The target is a thioredoxin from an unclassified Bacteroidota bacterium, possibly one domain of a longer protein.

Target sequence: MEVISLTESTFDDNIKSGIVLVDFWAKWCMPCRIQSPIIEKVSTEMVGKASVFKLDIDKNPSIADRFNIQSIPTIIIFKDGKPIGQFVGITEKADIVSAIEKLSSNKLL

Starting minibinder, 74 residues: GLSVRERIRRARRLIDALEENDEDFRASPLMRMLVRDFRSFVRDPSLYSDEEAREYLDATLDKLRRYIRRRAAR

A model of the two together, with the target as the first chain:
């Protein structure tokens, strides 16, 4: 599943509801090359449970500044627009999936 | 096109000059990460294909050149 890139203009609308994961990255970031295929697998596995996006911090500096991104790759997980979790550095699929599944198991109607 | 070796030389020269002469560059967490990753890469660039090395080095050079342009425009 190809991961959609967010921009400064699309960011808020896409994080405001549900469980949303955003991968912050840049082209000069060698560890981001390792993280990217992991994020694609997470996106495919989490269809129906979470939305998965990426954000290029060089093209979207205002978003990176808003979340004080000081190291990449960084993953932020949002619930209904609020940041509720963060991973800094290369993060394994199992850890990401576990975090999302814990959040998605909330069964309030 | 530039060889991988020439790309390394150019990036090293820019980084060395910026680290010596630009306090904001030295203080930037993201630029410190860029430098750390570059230093790690040059210790053994043979771990990467030529295509991977060129793409990484071109992205690194582009970021450094954009940084320099922003500083010059101030």
């Amino acid at each position: 599943m190809e991961v959609i890139s967010l921009t400064e203009s699309t960011f808020d609308d896409n994080i405001k509801s549900g469980i949303v994961l955003v991968d912050f990255w840049a082209k000069w970031c060698m560890p981001c090359r390792i993280q990217s295929p992991i994020i694609e697998k997470v996106s495919t596995e989490m269809v129906g449970k979470a939305s998965v996006f990426k954000l290029d911090i060089d093209k979207n500096p205002s978003i990176a500044d808003r979340f004080n991104i000081q190291s990449i790759p960084t993953i932020i997980i949002f619930k209904d627009g609020k940041p509720i979790g963060q991973f800094v550095g290369i993060t394994e699929k199992a850890d990401i999936v576990s975090a999302i599944e814990k959040l998605s198991s909330n069964k309030l109607l | 096109g530039l060889s991988v070796r020439e790309r390394i030389r150019r990036a090293r020269r820019l980084i060395d000059a910026l680290e010596e002469n630009d306090e904001d560059f030295r203080a930037s967490p993201l630029m410190r990460m860029l430098v750390r990753d570059f230093r790690s890469f040059v210790r053994d660039p043979s771990l990467y294909s030529d295509e991977e090395a060129r793409e990484y080095l071109d992205a690194t050079l582009d970021k450094l050149r954009r940084y320099i342009r922003r500083r010059a425009a101030r």

The site centres on target Trp28, Cys29, Met30 and Pro31, alongside Ile57 and the loop from Ile69 to Ile72, with Lys27, Arg33 and Asp58 supplying charges. The binder faces it mainly with helices 3 and 4. All structures and binding effects described here come from computational prediction, not laboratory measurement. Each variant makes replacements in the running best, initially the starting binder.

## Variant 1

With p.Phe41Met + p.Glu55Lys + p.Tyr56Lys, the binder scores far below the start. No reliable pose emerges. Binder Tyr56 originally covers target Trp28 and Met30, so lysine probably puts charge on a nonpolar surface, while binder Lys55 may repel target Arg33.

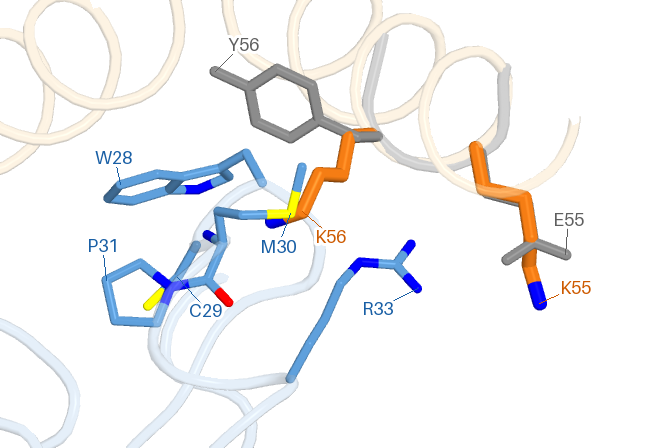
Replacements p.Tyr56Lys + p.Glu55Lys are overlaid on the earlier pose, with old side chains gray, new ones orange, and target residues including Trp28, Met30 and Arg33 blue. Only one of the repeated predictions is pictured each time, with dashes for its possible hydrogen bonds; the text goes by what most predictions agree on, which may be fewer bonds.

## Variant 2

The pair p.Asp37Asn + p.Tyr56Val is a large predicted gain and becomes the running best. Where binder Asp37 rests on target Pro31, asparagine meets target Trp28 and Cys29 and hydrogen-bonds to the Met30 backbone. A neutral amide is plausibly easier to bury here than a carboxylate. Binder Val56 keeps the tyrosine's partners, and binder Met33 now also reaches target Ile57, Ile69 and Gln70. Neither replacement can be credited alone.

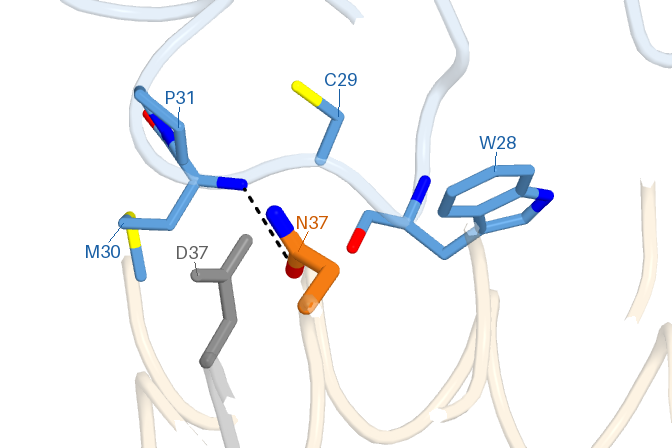
Replacement p.Asp37Asn is shown with target Trp28, Cys29, Met30 and Pro31.

## Variant 3

Combining p.Leu34Asp + p.Phe41His is predicted to be strongly deleterious. The binder cannot be placed with confidence. Its Leu34 and Phe41 normally lie against target Trp28 and Met30 respectively, and polar substitutes probably suit those greasy surfaces poorly.

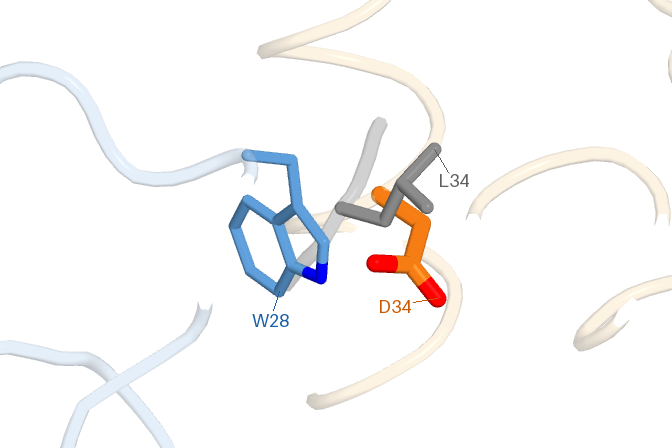
Replacement p.Leu34Asp appears beside target Trp28.

## Variant 4

The set p.Leu34Trp + p.Asn37Leu + p.Glu52Arg gives a much poorer predicted binder. Its pose is uncertain, so explanations are tentative: tryptophan may crowd target Trp28, leucine cannot make the asparagine's hydrogen bond, and arginine reverses a charge beside target Met30.

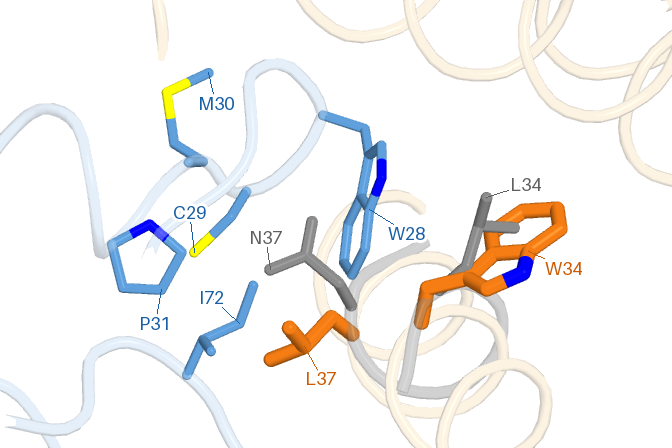
Replacements p.Asn37Leu + p.Leu34Trp are shown with target Trp28 through Pro31 and Ile72.

## Variant 5

Making p.Met33Lys + p.Arg36Leu + p.Ala59Ile brings a large predicted loss. Again there is no dependable pose. Binder Met33 normally sits among target Trp28, Ile57, Ile69 and Ile72, where burying lysine is probably costly. Leucine also lacks the group that binder Arg36 uses to hydrogen-bond to the target Gln70 backbone.

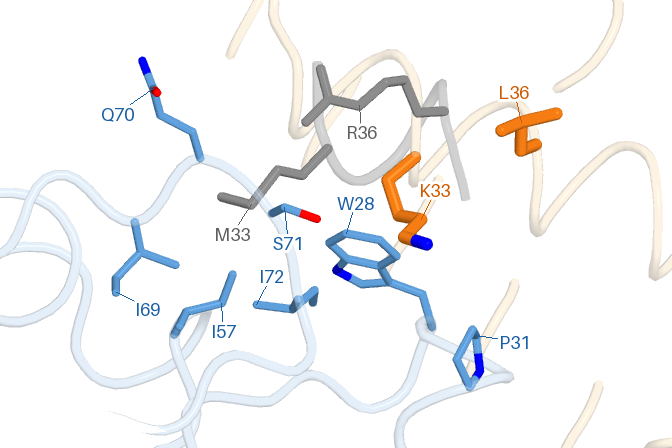
Replacements p.Met33Lys + p.Arg36Leu appear with target Trp28, Ile57 and Ile69 through Ile72.

## Variant 6

The variant p.Pro29Met + p.Asn37Phe + p.Ala59Asp is far inferior by the score. Binder Phe37 adds contact with target Pro31 and Ile72, but the hydrogen bonds to the target backbone at Met30 and Gln70 disappear. Binder Asp59 pairs with target Arg33 while giving up Trp28. The new contacts apparently fail to repay those lost.

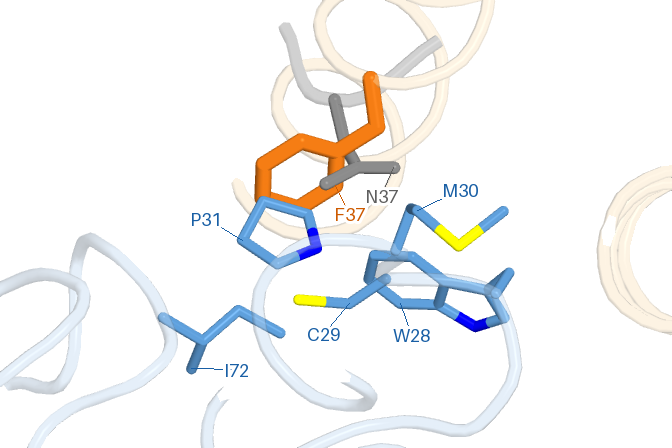
Replacement p.Asn37Phe is drawn with target Trp28 through Pro31 and Ile72.

## Variant 7

With p.Pro29Ile + p.Leu30Ile + p.Val56Ile, the design scores below the running best. Binder Ile29 engages target Gln70, and binder Ile56 extends to target Arg33. However, binder Ile30 only grazes target Trp28 and Ile57, where leucine sits snugly. Looser packing in this combination may explain the drop.

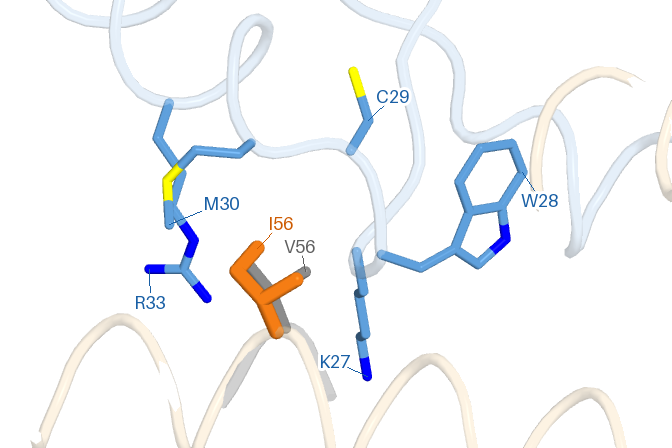
Replacement p.Val56Ile is shown with target Trp28, Met30 and Arg33.

## Variant 8

A large predicted loss follows p.Leu30Glu + p.Met33Lys + p.Val56Leu. No convincing complex is modelled. Two nonpolar binder residues that share target Trp28 and Ile57 become charged, again suggesting that this patch tolerates charge poorly.

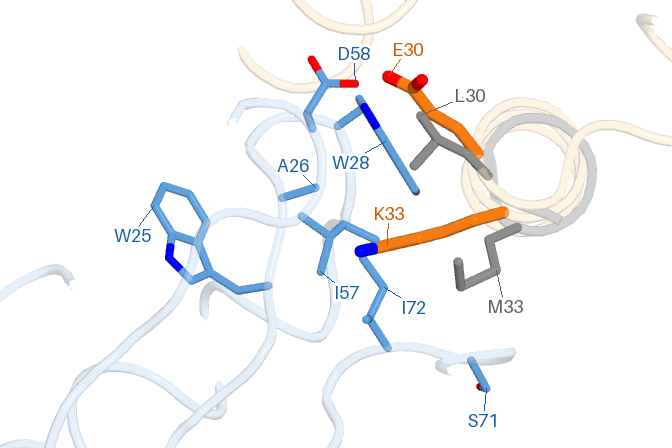
Replacements p.Met33Lys + p.Leu30Glu are overlaid on the earlier pose near target Trp28, Ile57, Asp58 and Ile72.

## Variant 9

Together, p.Asn37Met + p.Glu55Arg + p.Arg66Met are predicted to be deleterious. Binder Met37 still meets target Trp28 and Cys29 but loses the backbone hydrogen bond. Two salt bridges also go: binder Arg55 now confronts target Arg33 with like charge, and binder Met66 releases target Asp58. Any of these could contribute.

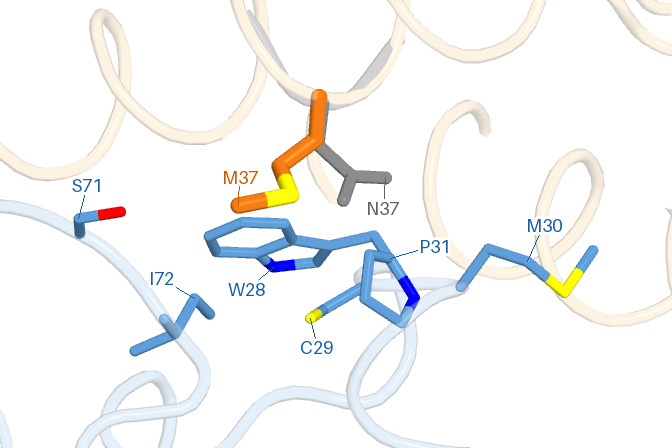
Replacement p.Asn37Met appears with target Trp28 through Pro31, Ser71 and Ile72.

## Variant 10

The combination p.Met33Tyr + p.Tyr48Leu + p.Thr60Trp scores far below the running best. Binder Tyr33 and Trp60 gain hydrogen bonds to the target backbone at Ile72 and Trp28 respectively. Yet the tyrosine misses target Ile57, Ile69 and Gln70, and binder Asn37 loses its packing against target Trp28 and Cys29. A rigid ring may fit less well than flexible methionine.

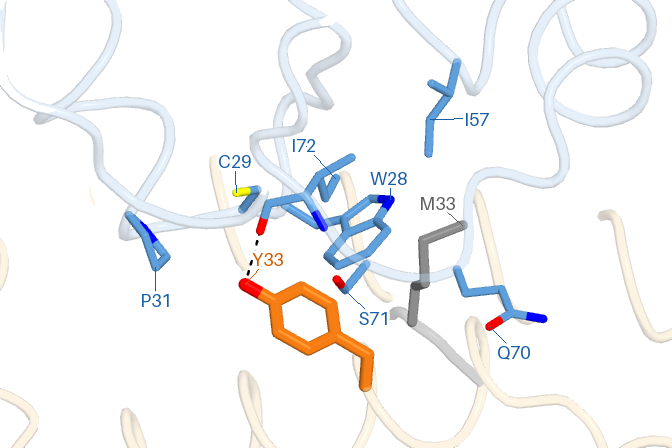
Replacement p.Met33Tyr is drawn with target Trp28, Ile57, Ser71 and Ile72.

## Variant 11

Introducing p.Glu55Leu + p.Ala59Leu yields a much poorer predicted binder. Binder Leu59 keeps the alanine's partners, target Lys27 and Trp28, but binder Leu55 cannot form the salt bridge to target Arg33, and binder Phe41 leaves target Met30. New hydrogen bonds elsewhere seem not to compensate.

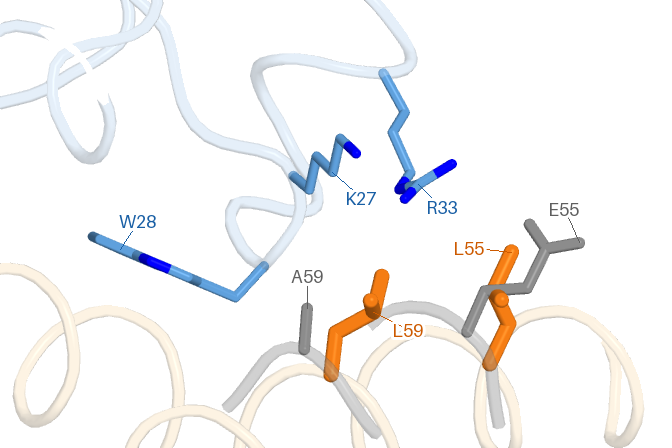
Replacements p.Ala59Leu + p.Glu55Leu are shown with target Lys27, Trp28 and Arg33.

## Variant 12

The pair p.Met33Ala + p.Lys63Arg is far inferior by the score. Binder Arg63 preserves the salt bridge to target Asp58, whereas binder Ala33 retains only target Trp28 among methionine's partners. The vacated space is the likelier cause.

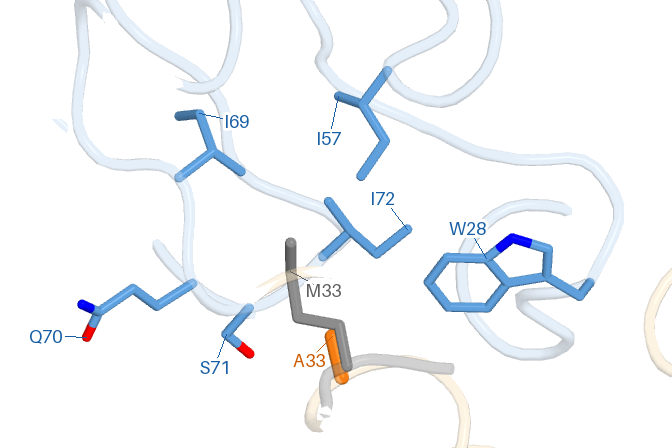
Replacement p.Met33Ala appears with target Trp28, Ile57 and Ile69 through Ile72.

## Variant 13

The set p.Leu30Ile + p.Phe41Leu + p.Arg65Glu is predicted to be beneficial and is carried forward. Binder residue 30 shifts from target Trp28 and Ile57 to Pro61, binder Leu41 keeps target Met30 covered, and binder position 65 has no stable partner before or after. These contacts do not clearly explain the gain, particularly as p.Leu30Ile also features in the unsuccessful variant 7.

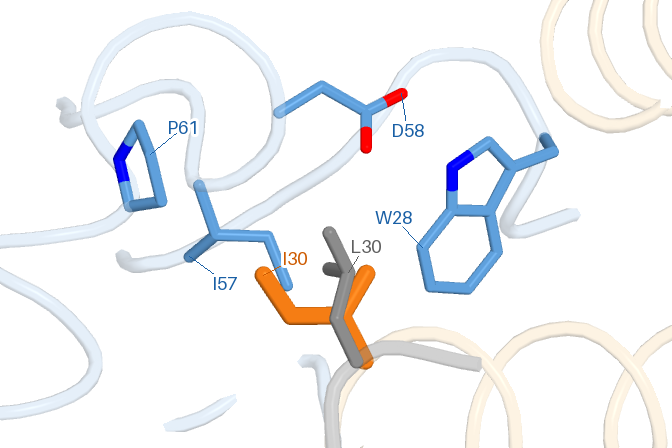
Replacement p.Leu30Ile is shown with target Trp28, Ile57, Asp58 and Pro61.

## Variant 14

Against the new running best, p.Met33Phe + p.Ala53Ile + p.Glu55Ile is a large predicted loss. Like tyrosine, binder Phe33 misses target Ile57, Ile69 and Gln70, and binder Asn37 again loses packing. The salt bridge to target Arg33 goes too, so the ring may be only partly responsible.

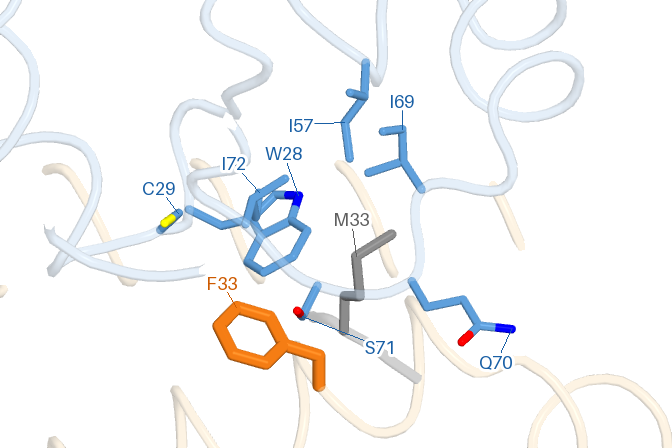
Replacement p.Met33Phe is drawn with target Trp28, Ile57 and Ile69 through Ile72.

## Variant 15

With p.Ile30Val + p.Arg36Glu, the binder scores below the running best. The shorter valine leaves target Pro61 and merely brushes Trp28, Ile57 and Asp58. Glutamate cannot donate arginine's hydrogen bond to the target Gln70 backbone. Both losses plausibly matter.

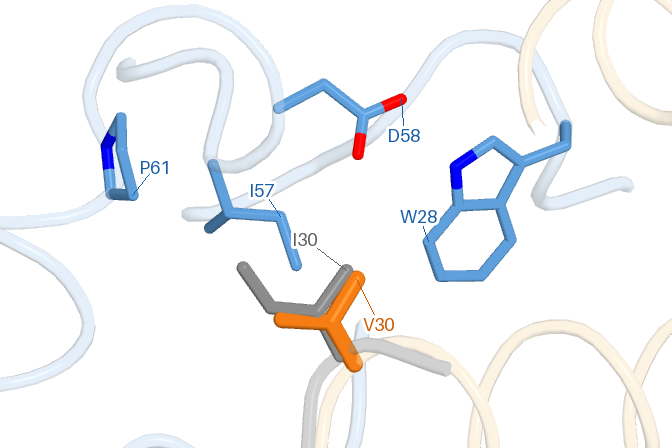
Replacement p.Ile30Val appears with target Trp28, Ile57, Asp58 and Pro61.

## Variant 16

The variant p.Pro29Thr + p.Val42Ala + p.Glu52Leu is superior by the score and becomes the running best. Binder Thr29 meets target Gln70 more fully than proline does. Binder Leu52 keeps target Met30 and adds Arg33, and leucine probably suits that methionine better than glutamate. Binder position 42 makes no lasting target contact either way. Individual contributions remain unresolved.

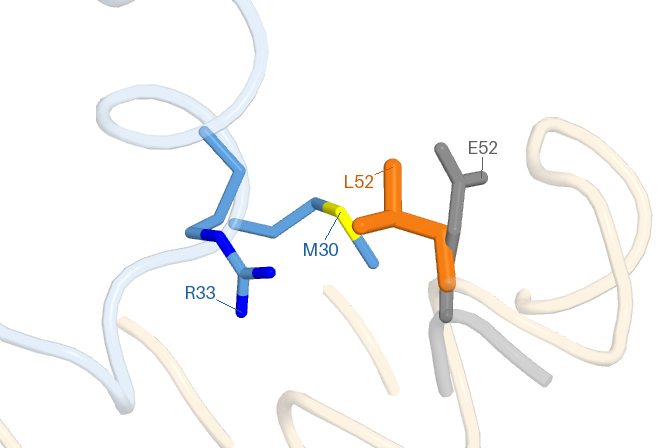
Replacement p.Glu52Leu is shown with target Met30 and Arg33.

## The resulting design

Variant 16 is the overall best and a far better predicted binder than the start. It carries p.Pro29Thr + p.Leu30Ile + p.Asp37Asn + p.Phe41Leu + p.Val42Ala + p.Glu52Leu + p.Tyr56Val + p.Arg65Glu.

Final sequence: GLSVRERIRRARRLIDALEENDEDFRASTIMRMLVRNFRSLARDPSLYSDELAREVLDATLDKLERYIRRRAAR

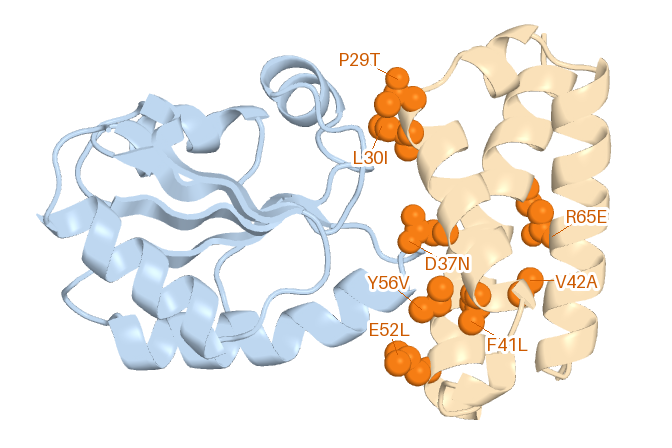
The final complex shows the target in pale blue and the binder in pale orange, with side chains that differ from the start as orange spheres.

The predictions favor nonpolar cover over target Trp28 and Met30. Binder Met33 spans target Trp28, Ile57 and the Ile69 to Ile72 loop, a reach no tested substitute matches. Binder Leu34, Val56 and Ala59 also flank target Trp28, while binder Leu41, Tyr48, Leu52 and Val56 surround target Met30. Binder Thr29 and Ile30 finish against target Gln70 and Ile57 respectively.

They also favor a few well-placed polar side chains. Asparagine is preferred at binder position 37, against target Trp28 and Cys29, although its hydrogen bond is not evident in the final complex. Binder Arg36 donates to the target Gln70 backbone, and binder Glu55 and Lys63 pair with target Arg33 and Asp58.

Because replacements always come in groups, the cautions are inferences. The predictions argue against charge at binder positions 30, 33 and 34, aromatic or tiny residues at 33, hydrophobic residues at 37, and giving up the arginine at 36 or the acid at 55.